# An antibody Fv against an AsnC-family regulator, residue by residue

The target is an AsnC family transcriptional regulator from the Terrabacteria group, shown here as a sequence that may be only one domain of the protein.

Target sequence: MAVTAVVLLKLEPGKARQAIQRIGRVVGVREAHVITGPWDGICMAEARDLSALGSLVISKIQRVDGVEDTLTCLVV

Starting antibody Fv, with heavy-chain residues marked H: and light-chain residues L:, each chain numbered sequentially from its first residue: VH: QVQLKESGPGILQPSQTLSLTCSFSGFDSSFLSEGVSWIRQPSGKGLEWLAHINLFDNEAYNPSLKSRLKISKDTSNNQVFLKITSVDTADTATYYCVQKRMRYWGQGTSVTVSS VL: DIVLTQSPGSLAVSLGQRATISCRASESLVDNGRKYLHWYQQKPGQPPKLLIYRASRRASGIPDRFSGSGSRTDFTLTINPVEADDVATYYCQQDDKKPYTFGAGTKLEIK

All structures here are computer models, and every effect on binding is a prediction scored from those models, not a measurement.

## Across the heavy and light loops

Trial 1 combines H:F56Y/H:R101T/L:D31Q/L:Y36Q. The modelled interface deteriorates, and the starting design remains the parent. In the parent, H:F56 in CDR-H2 sits against target L50, L53, G54 and T72. H:R101 in CDR-H3 forms a salt bridge with target D69, L:D31 in CDR-L1 forms one with target R63, and L:Y36 lies against that same arginine. The model finds no reliable placement for the new side chains, so their contacts can't be read. One likely factor is charge: two swaps remove salt-bridge partners. The four can't be separated, though.

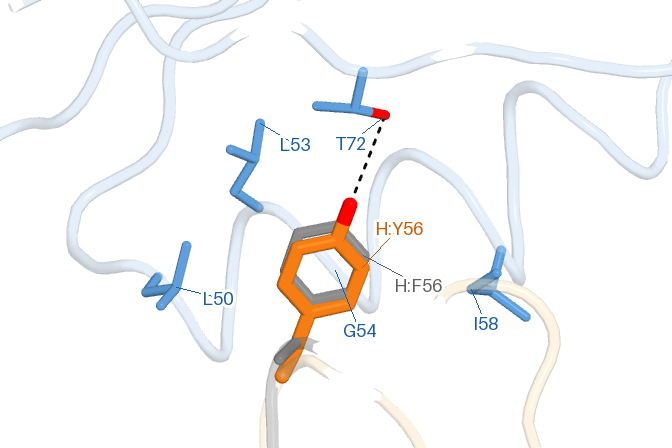
Close-up of H:F56Y, with the old side chain in gray, the new one in orange and target residues L50, L53, G54, I58 and T72 in blue. Each close-up shows one of several predicted models, with close polar atoms joined by dashes; the discussion ignores those that don't recur across predictions.

## The first heavy loop against the strand

Trial 2 pairs H:S33D/H:E34S, neighbours in CDR-H1. Computed binding goes up by a wide margin, and this design becomes the parent. H:S33 had no lasting contact with the target. H:D33 hydrogen-bonds to target T70 and T72, including the backbone of T72, and lies against T70, L71 and T72. Next door, H:E34 had held its negative charge close to target D69, also negative, and H:S34 removes that clash. Both changes plausibly help, but the trial doesn't divide the credit. The gain comes despite L:R54 losing its hydrogen bond to the backbone of target E68.

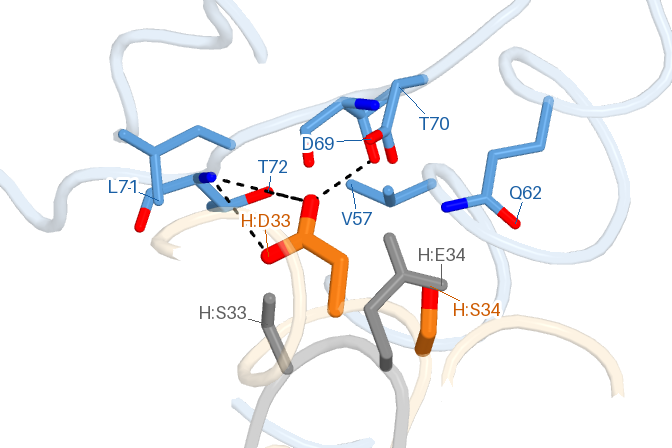
Close-up of H:S33D and H:E34S with target residues V57, Q62, D69, T70, L71 and T72.

## The second heavy loop against the helix

Trial 3 is a single swap in CDR-H2, H:N54Y. The modelled interface improves clearly, and the tyrosine is carried forward. H:N54 only grazed target I58, whereas H:Y54 rests against it. A larger, aromatic side chain probably suits this greasy isoleucine better than a small polar one. Nearby, H:L55 now reaches target T72 and H:F56 reaches target L74. Because nothing else was changed, the predicted gain belongs to this swap.

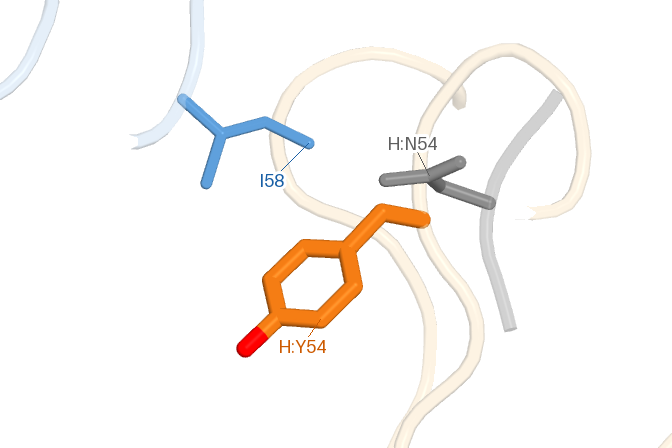
Close-up of H:N54Y with target residue I58.

Trial 4 brings together H:Y54W/H:F56S/L:Y53H/L:R54L. Computed binding drops steeply, and the parent stays. Before the swaps, H:Y54 covers target I58, H:F56 lies against L50, L53, G54, T72 and L74, and L:R54 in CDR-L2 forms a salt bridge with target E68. L:Y53, a framework residue, has no lasting contact. The variant has no trustworthy placement on the target. Serine is small and polar where phenylalanine filled an apolar patch, and leucine can't replace arginine's charge, so either loss could contribute. The tryptophan can't be judged on its own here.

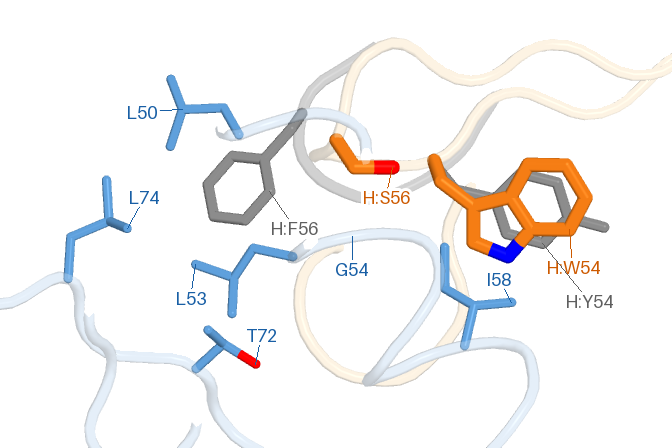
Close-up of H:F56S and H:Y54W, the variant laid onto the earlier design's pose, with target residues L50, L53, G54, I58, T72 and L74.

Trial 5 joins H:L55Q/L:D96V. The modelled interface deteriorates, so neither swap is kept. H:L55 in CDR-H2 had lain against target V57 and T72, but H:Q55 makes no lasting contact. In CDR-L3, L:V96 keeps the backbone hydrogen bond to target R63 but loses the salt bridge that L:D96 made with it. A polar side chain in an apolar spot and a missing negative charge are both plausible costs. A few new contacts elsewhere, including L:Y36 hydrogen-bonding to the backbone of target R63, don't make up for them in the prediction.

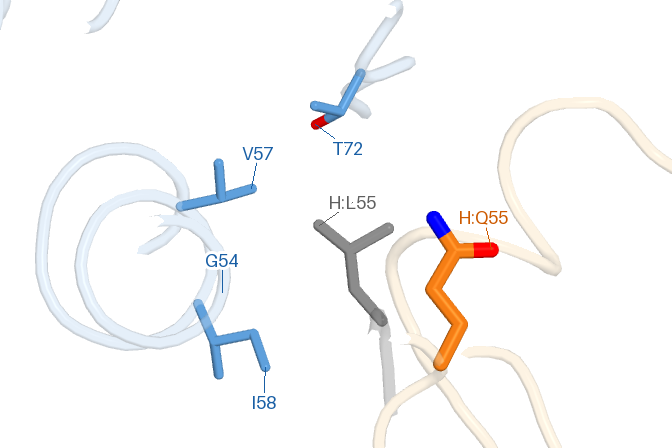
Close-up of H:L55Q with target residues G54, V57, I58 and T72.

Trial 6 tests H:F56L/H:R101H. Computed binding goes down, and the parent is unchanged. H:F56 covers target L50, L53, G54, T72 and L74, while H:L56 keeps only G54. H:R101, modelled in this parent as hydrogen-bonding to the backbone of target E68, becomes a histidine that merely brushes target Q62. Leucine is apolar too, but smaller than phenylalanine and not aromatic, which may be why so much of the patch is left uncovered. The histidine may share the blame.

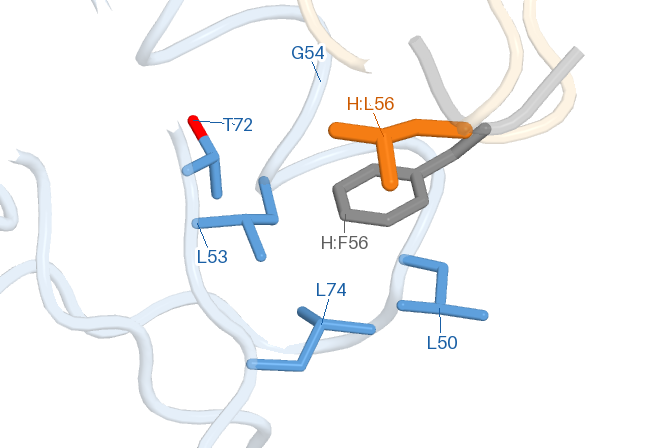
Close-up of H:F56L with target residues L50, L53, G54, T72 and L74.

Trial 7 makes two CDR-H2 swaps, H:F56N/H:N58V. The modelled interface deteriorates sharply, and the parent stays in place. H:F56 is again the broad apolar contact, while H:N58 only skims target S51, G54 and S55. The model gives no dependable position for either new residue. Asparagine is polar and smaller than phenylalanine, a likely poor match for target L50, L53 and L74. What H:V58 does by itself is left open.

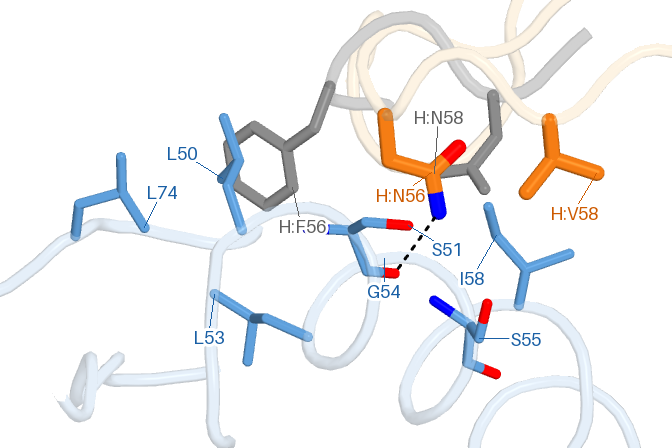
Close-up of H:F56N and H:N58V with target residues L50, S51, L53, G54, S55, I58 and L74.

Trial 8 combines H:N58I/H:R103K. Computed binding goes up clearly, and both swaps enter the parent. H:I58 settles against target G54 and I58, which H:N58 did not do. H:L55 also gains contact with the same two residues. In CDR-H3, position 103 has no lasting target contact as either arginine or lysine. The apolar isoleucine facing target I58 is therefore the more visible explanation, though the lysine was not tested apart from it. The backbone hydrogen bond from H:D33 to target Q62 is lost.

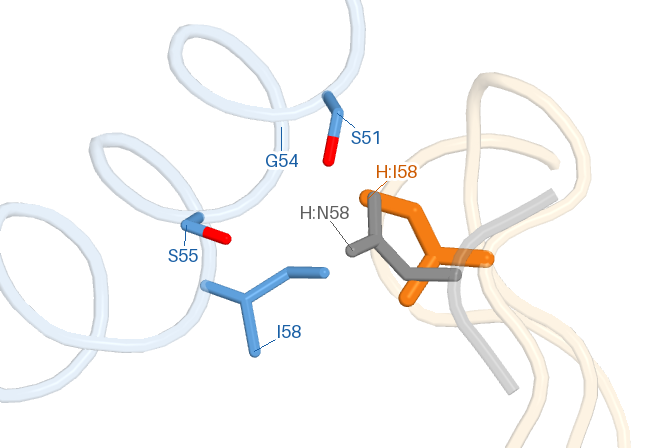
Close-up of H:N58I with target residues S51, G54, S55 and I58.

## Back to the first heavy loop

Trial 9 changes H:D33T/L:N32D. Computed binding falls heavily, and the parent keeps its aspartate. H:D33 holds target T70 and T72 through hydrogen bonds and lies along T70, L71 and T72. L:N32 in CDR-L1 only grazes target R22, R63 and D65. Neither new residue can be placed with confidence. Threonine lacks the aspartate's charged group, which probably matters at this spot, while L:D32 brings a negative charge near target D65. The trial can't weigh one against the other.

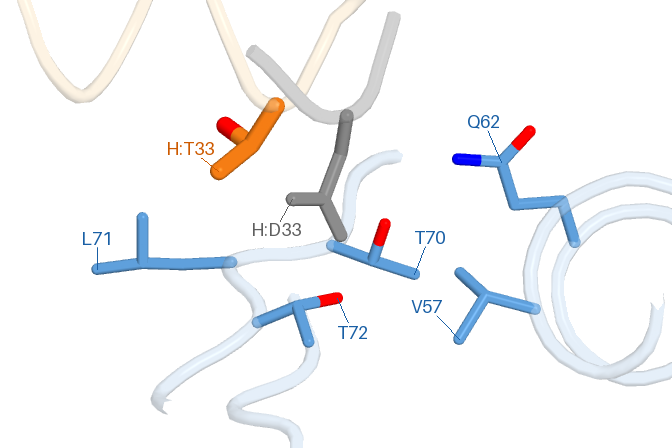
Close-up of H:D33T with target residues V57, Q62, T70, L71 and T72.

Trial 10 pairs H:S29L/H:R101K. The modelled interface deteriorates, and the parent holds. Position 29 in CDR-H1 touches target L71 as serine and as leucine alike. Position 101 makes only a light contact either way, with target E68 as arginine and with Q62 as lysine. The visible losses are in CDR-H2, where H:L55 gives up target G54 and I58, and H:I58 gives up target I58. The direct contacts of the swapped residues don't explain the result.

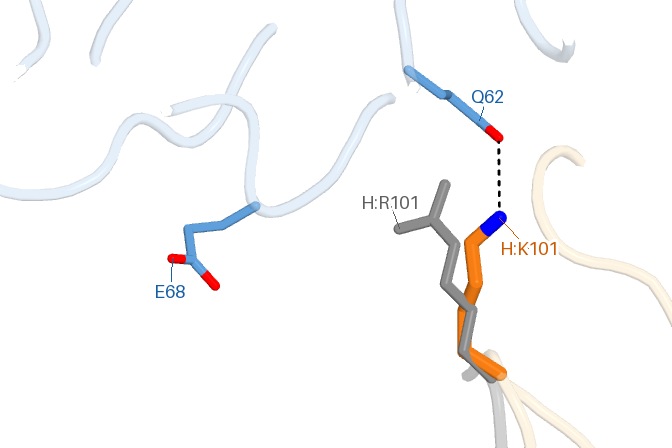
Close-up of H:R101K with target residues Q62 and E68.

Trial 11 introduces H:S29L/H:L32W/H:E59K/L:Y100W. Computed binding goes up clearly, and all four swaps become part of the parent. H:L29 again lies against target L71. The other three positions, in CDR-H1, CDR-H2 and CDR-L3, have no lasting target contact before or after. H:D33 regains its backbone hydrogen bond to target Q62, but H:S30 loses one to target D69 and L:R34 loses one to the backbone of target V64. The contacts don't account for the gain, so it can be credited only to the set. It does show that H:L29 is compatible with a better-scoring design, despite its place in the losing pair of trial 10.

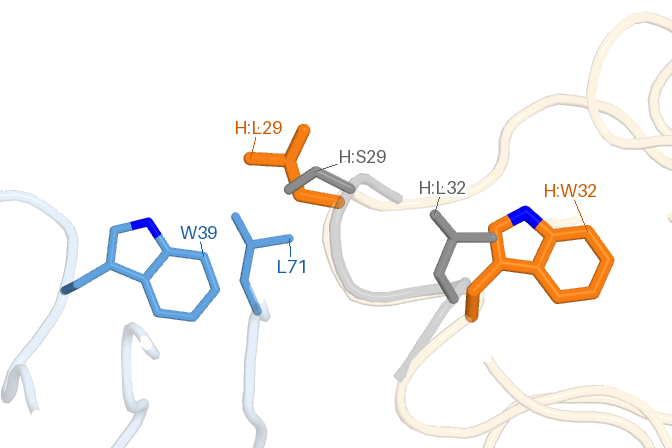
Close-up of H:S29L and H:L32W with target residues W39 and L71.

## The charged rim and the light chain

Trial 12 applies H:Y54H/H:R101L/L:D31Y/L:R54Y. The modelled interface deteriorates, and none of the swaps is kept. H:H54 still touches target I58. The other three each cost a salt bridge: H:R101 with target D69, L:D31 with target R63, and L:R54 with target E68. L:Y31 does lie against R63, and L:R34 picks up a salt bridge with target D65. Losing three charged pairs is the likeliest reason for the decline, though the histidine could add to it.

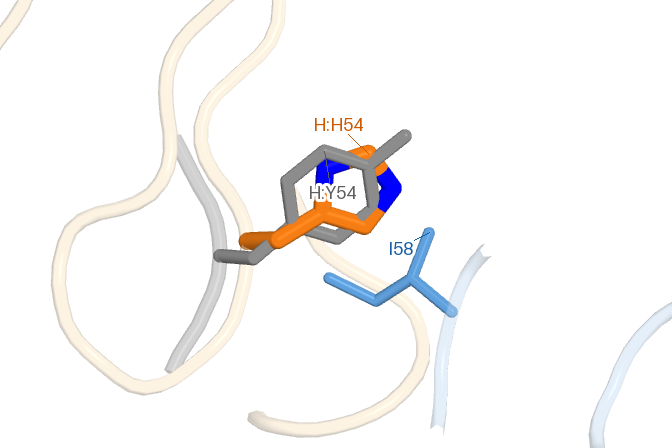
Close-up of H:Y54H with target residue I58.

Trial 13 alters CDR-L1 with L:G33S/L:Y36A. Computed binding goes down, leaving the parent as it was. L:S33 makes a firmer contact with target D65 than L:G33 did. L:A36, however, loses the contact that L:Y36 made with target R63. Alanine is far smaller than tyrosine and has no aromatic ring to cover the arginine, which may outweigh the gain next door.

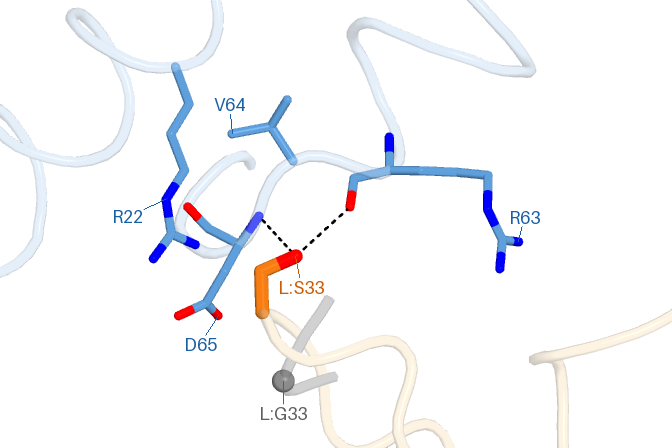
Close-up of L:G33S with target residues R22, R63, V64 and D65.

Trial 14 gathers H:L29K/H:F56V/L:R34K/L:Y36S. Computed binding falls far below the parent, which remains. H:K29 still touches target L71. H:V56 keeps only L50 out of target L50, L53, G54 and T72. L:S36 drops target R63. L:R34 had hydrogen-bonded to the backbones of target Q62 and V67; L:K34 keeps the Q62 bond and leans on D65. The smaller side chains at H:56 and L:36 probably leave surface uncovered, but four swaps at once prevent a firm assignment.

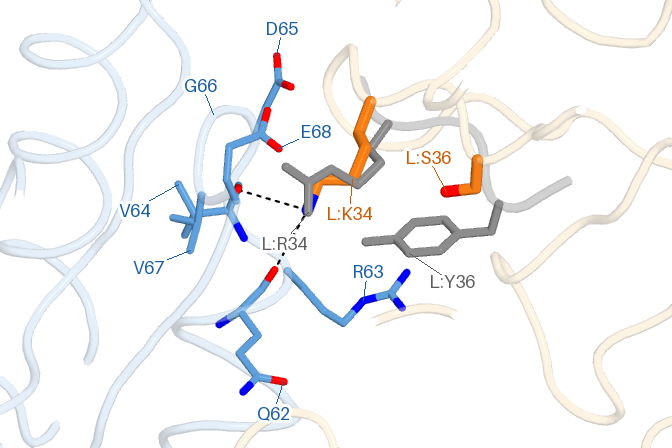
Close-up of L:R34K and L:Y36S with target residues Q62, R63, V64, D65, G66, V67 and E68.

Trial 15 couples H:F56N/L:R34K. The modelled interface is again much worse, and the parent survives. This time L:K34 keeps the hydrogen bonds to the backbones of target Q62 and V67, adds one to V64, and lies against R63 and D65. H:N56 keeps only target G54, and its neighbours H:L55 and H:I58 lose their contacts with target I58. On these contacts, the polar asparagine in the apolar patch looks the likelier culprit, though the pair was never split.

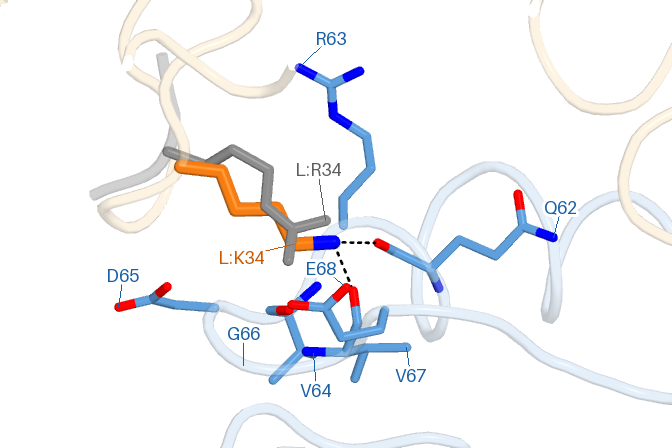
Close-up of L:R34K with target residues Q62, R63, V64, D65, G66, V67 and E68.

## Fine shape around helix and strand

Trial 16 makes the swaps H:S34F/H:I58L/L:R54K/L:D96K. Computed binding goes down, and the parent is retained. H:F34 gains contact with target Q62 and D69, and H:L58 touches S51 and G54 but no longer I58. L:K54 loses the salt bridge with target E68 despite keeping a positive charge. L:K96 gives up the salt bridge with target R63 and puts like charge near it, a probable penalty. The share of each swap is unknown.

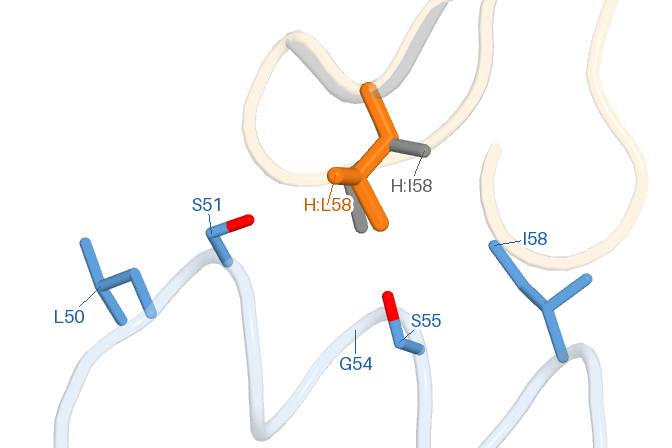
Close-up of H:I58L with target residues L50, S51, G54, S55 and I58.

Trial 17 is H:I58F alone. The modelled interface deteriorates badly, so isoleucine stays. H:F58 still lies against target G54 and I58 and even adds S51, while H:D33 loses its contact with target T72. Phenylalanine is bulkier than isoleucine and may crowd this spot, but the contacts alone don't explain so large a drop.

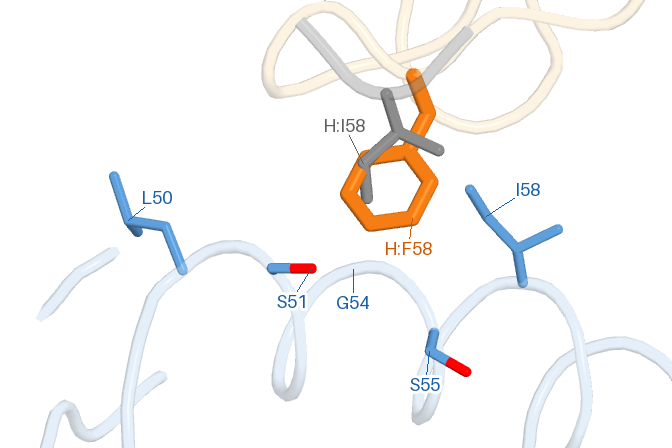
Close-up of H:I58F with target residues L50, S51, G54, S55 and I58.

Trial 18 is another single swap, H:L29M. Computed binding is essentially unchanged, and the parent keeps its leucine. Both side chains lie against target L71. They are apolar and similar in size, which fits the even result.

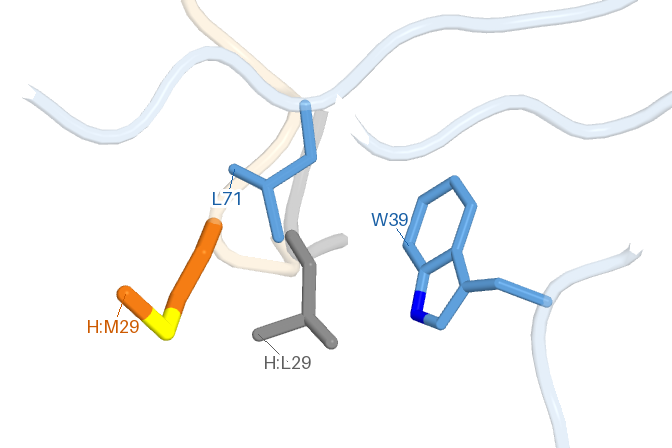
Close-up of H:L29M with target residues W39 and L71.

## What this target wants from a binder

The best design overall is the one from trial 11, predicted to be far better than the start. It carries H:S29L, H:L32W, H:S33D, H:E34S, H:N54Y, H:N58I, H:E59K, H:R103K and L:Y100W.

Final design: VH: QVQLKESGPGILQPSQTLSLTCSFSGFDLSFWDSGVSWIRQPSGKGLEWLAHIYLFDIKAYNPSLKSRLKISKDTSNNQVFLKITSVDTADTATYYCVQKRMKYWGQGTSVTVSS VL: DIVLTQSPGSLAVSLGQRATISCRASESLVDNGRKYLHWYQQKPGQPPKLLIYRASRRASGIPDRFSGSGSRTDFTLTINPVEADDVATYYCQQDDKKPWTFGAGTKLEIK

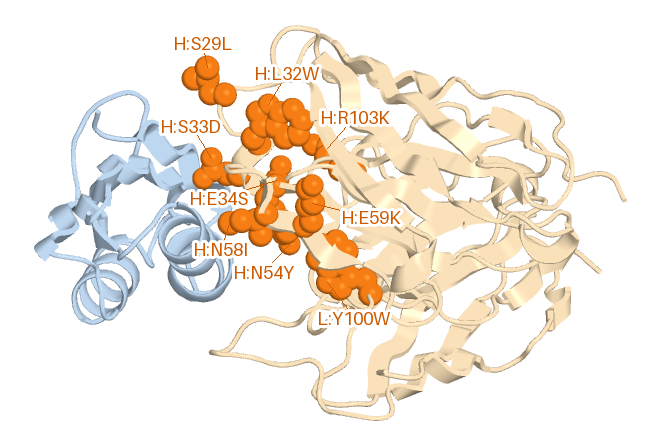
The whole final complex, with the target in pale blue, the binder in pale orange and the side chains that differ from the start as orange spheres.

The predictions favor an apolar CDR-H2 against the target helix. Phenylalanine at H:56 covers target L50, L53, G54 and T72. Tyrosine, leucine, valine, serine and asparagine there all appear in losing sets, though never alone. Tyrosine beats asparagine at H:54 in a clean comparison. At H:58, isoleucine does well and phenylalanine is clearly too much, so more contact is not automatically better. Keeping H:L55 apolar also looks sensible.

Against the strand, aspartate at H:33 suits target T70 and T72. Near target D69, the predictions favor avoiding a negative charge at H:34 and keeping the positive H:R101. H:K100, never varied, also pairs with D69. Position H:29 accepts leucine or methionine equally well.

On the light chain, opposite charges matter: L:D31 and L:D96 for target R63, L:R54 and the untested L:R57 for target E68. L:Y36 is best left large and aromatic beside R63. Replacements at these varied positions always came in losing groups, so their separate costs remain uncertain. The safest reading is to keep the greasy centre filled, match charges around its rim, and avoid polar swaps in the first or lost charges in the second.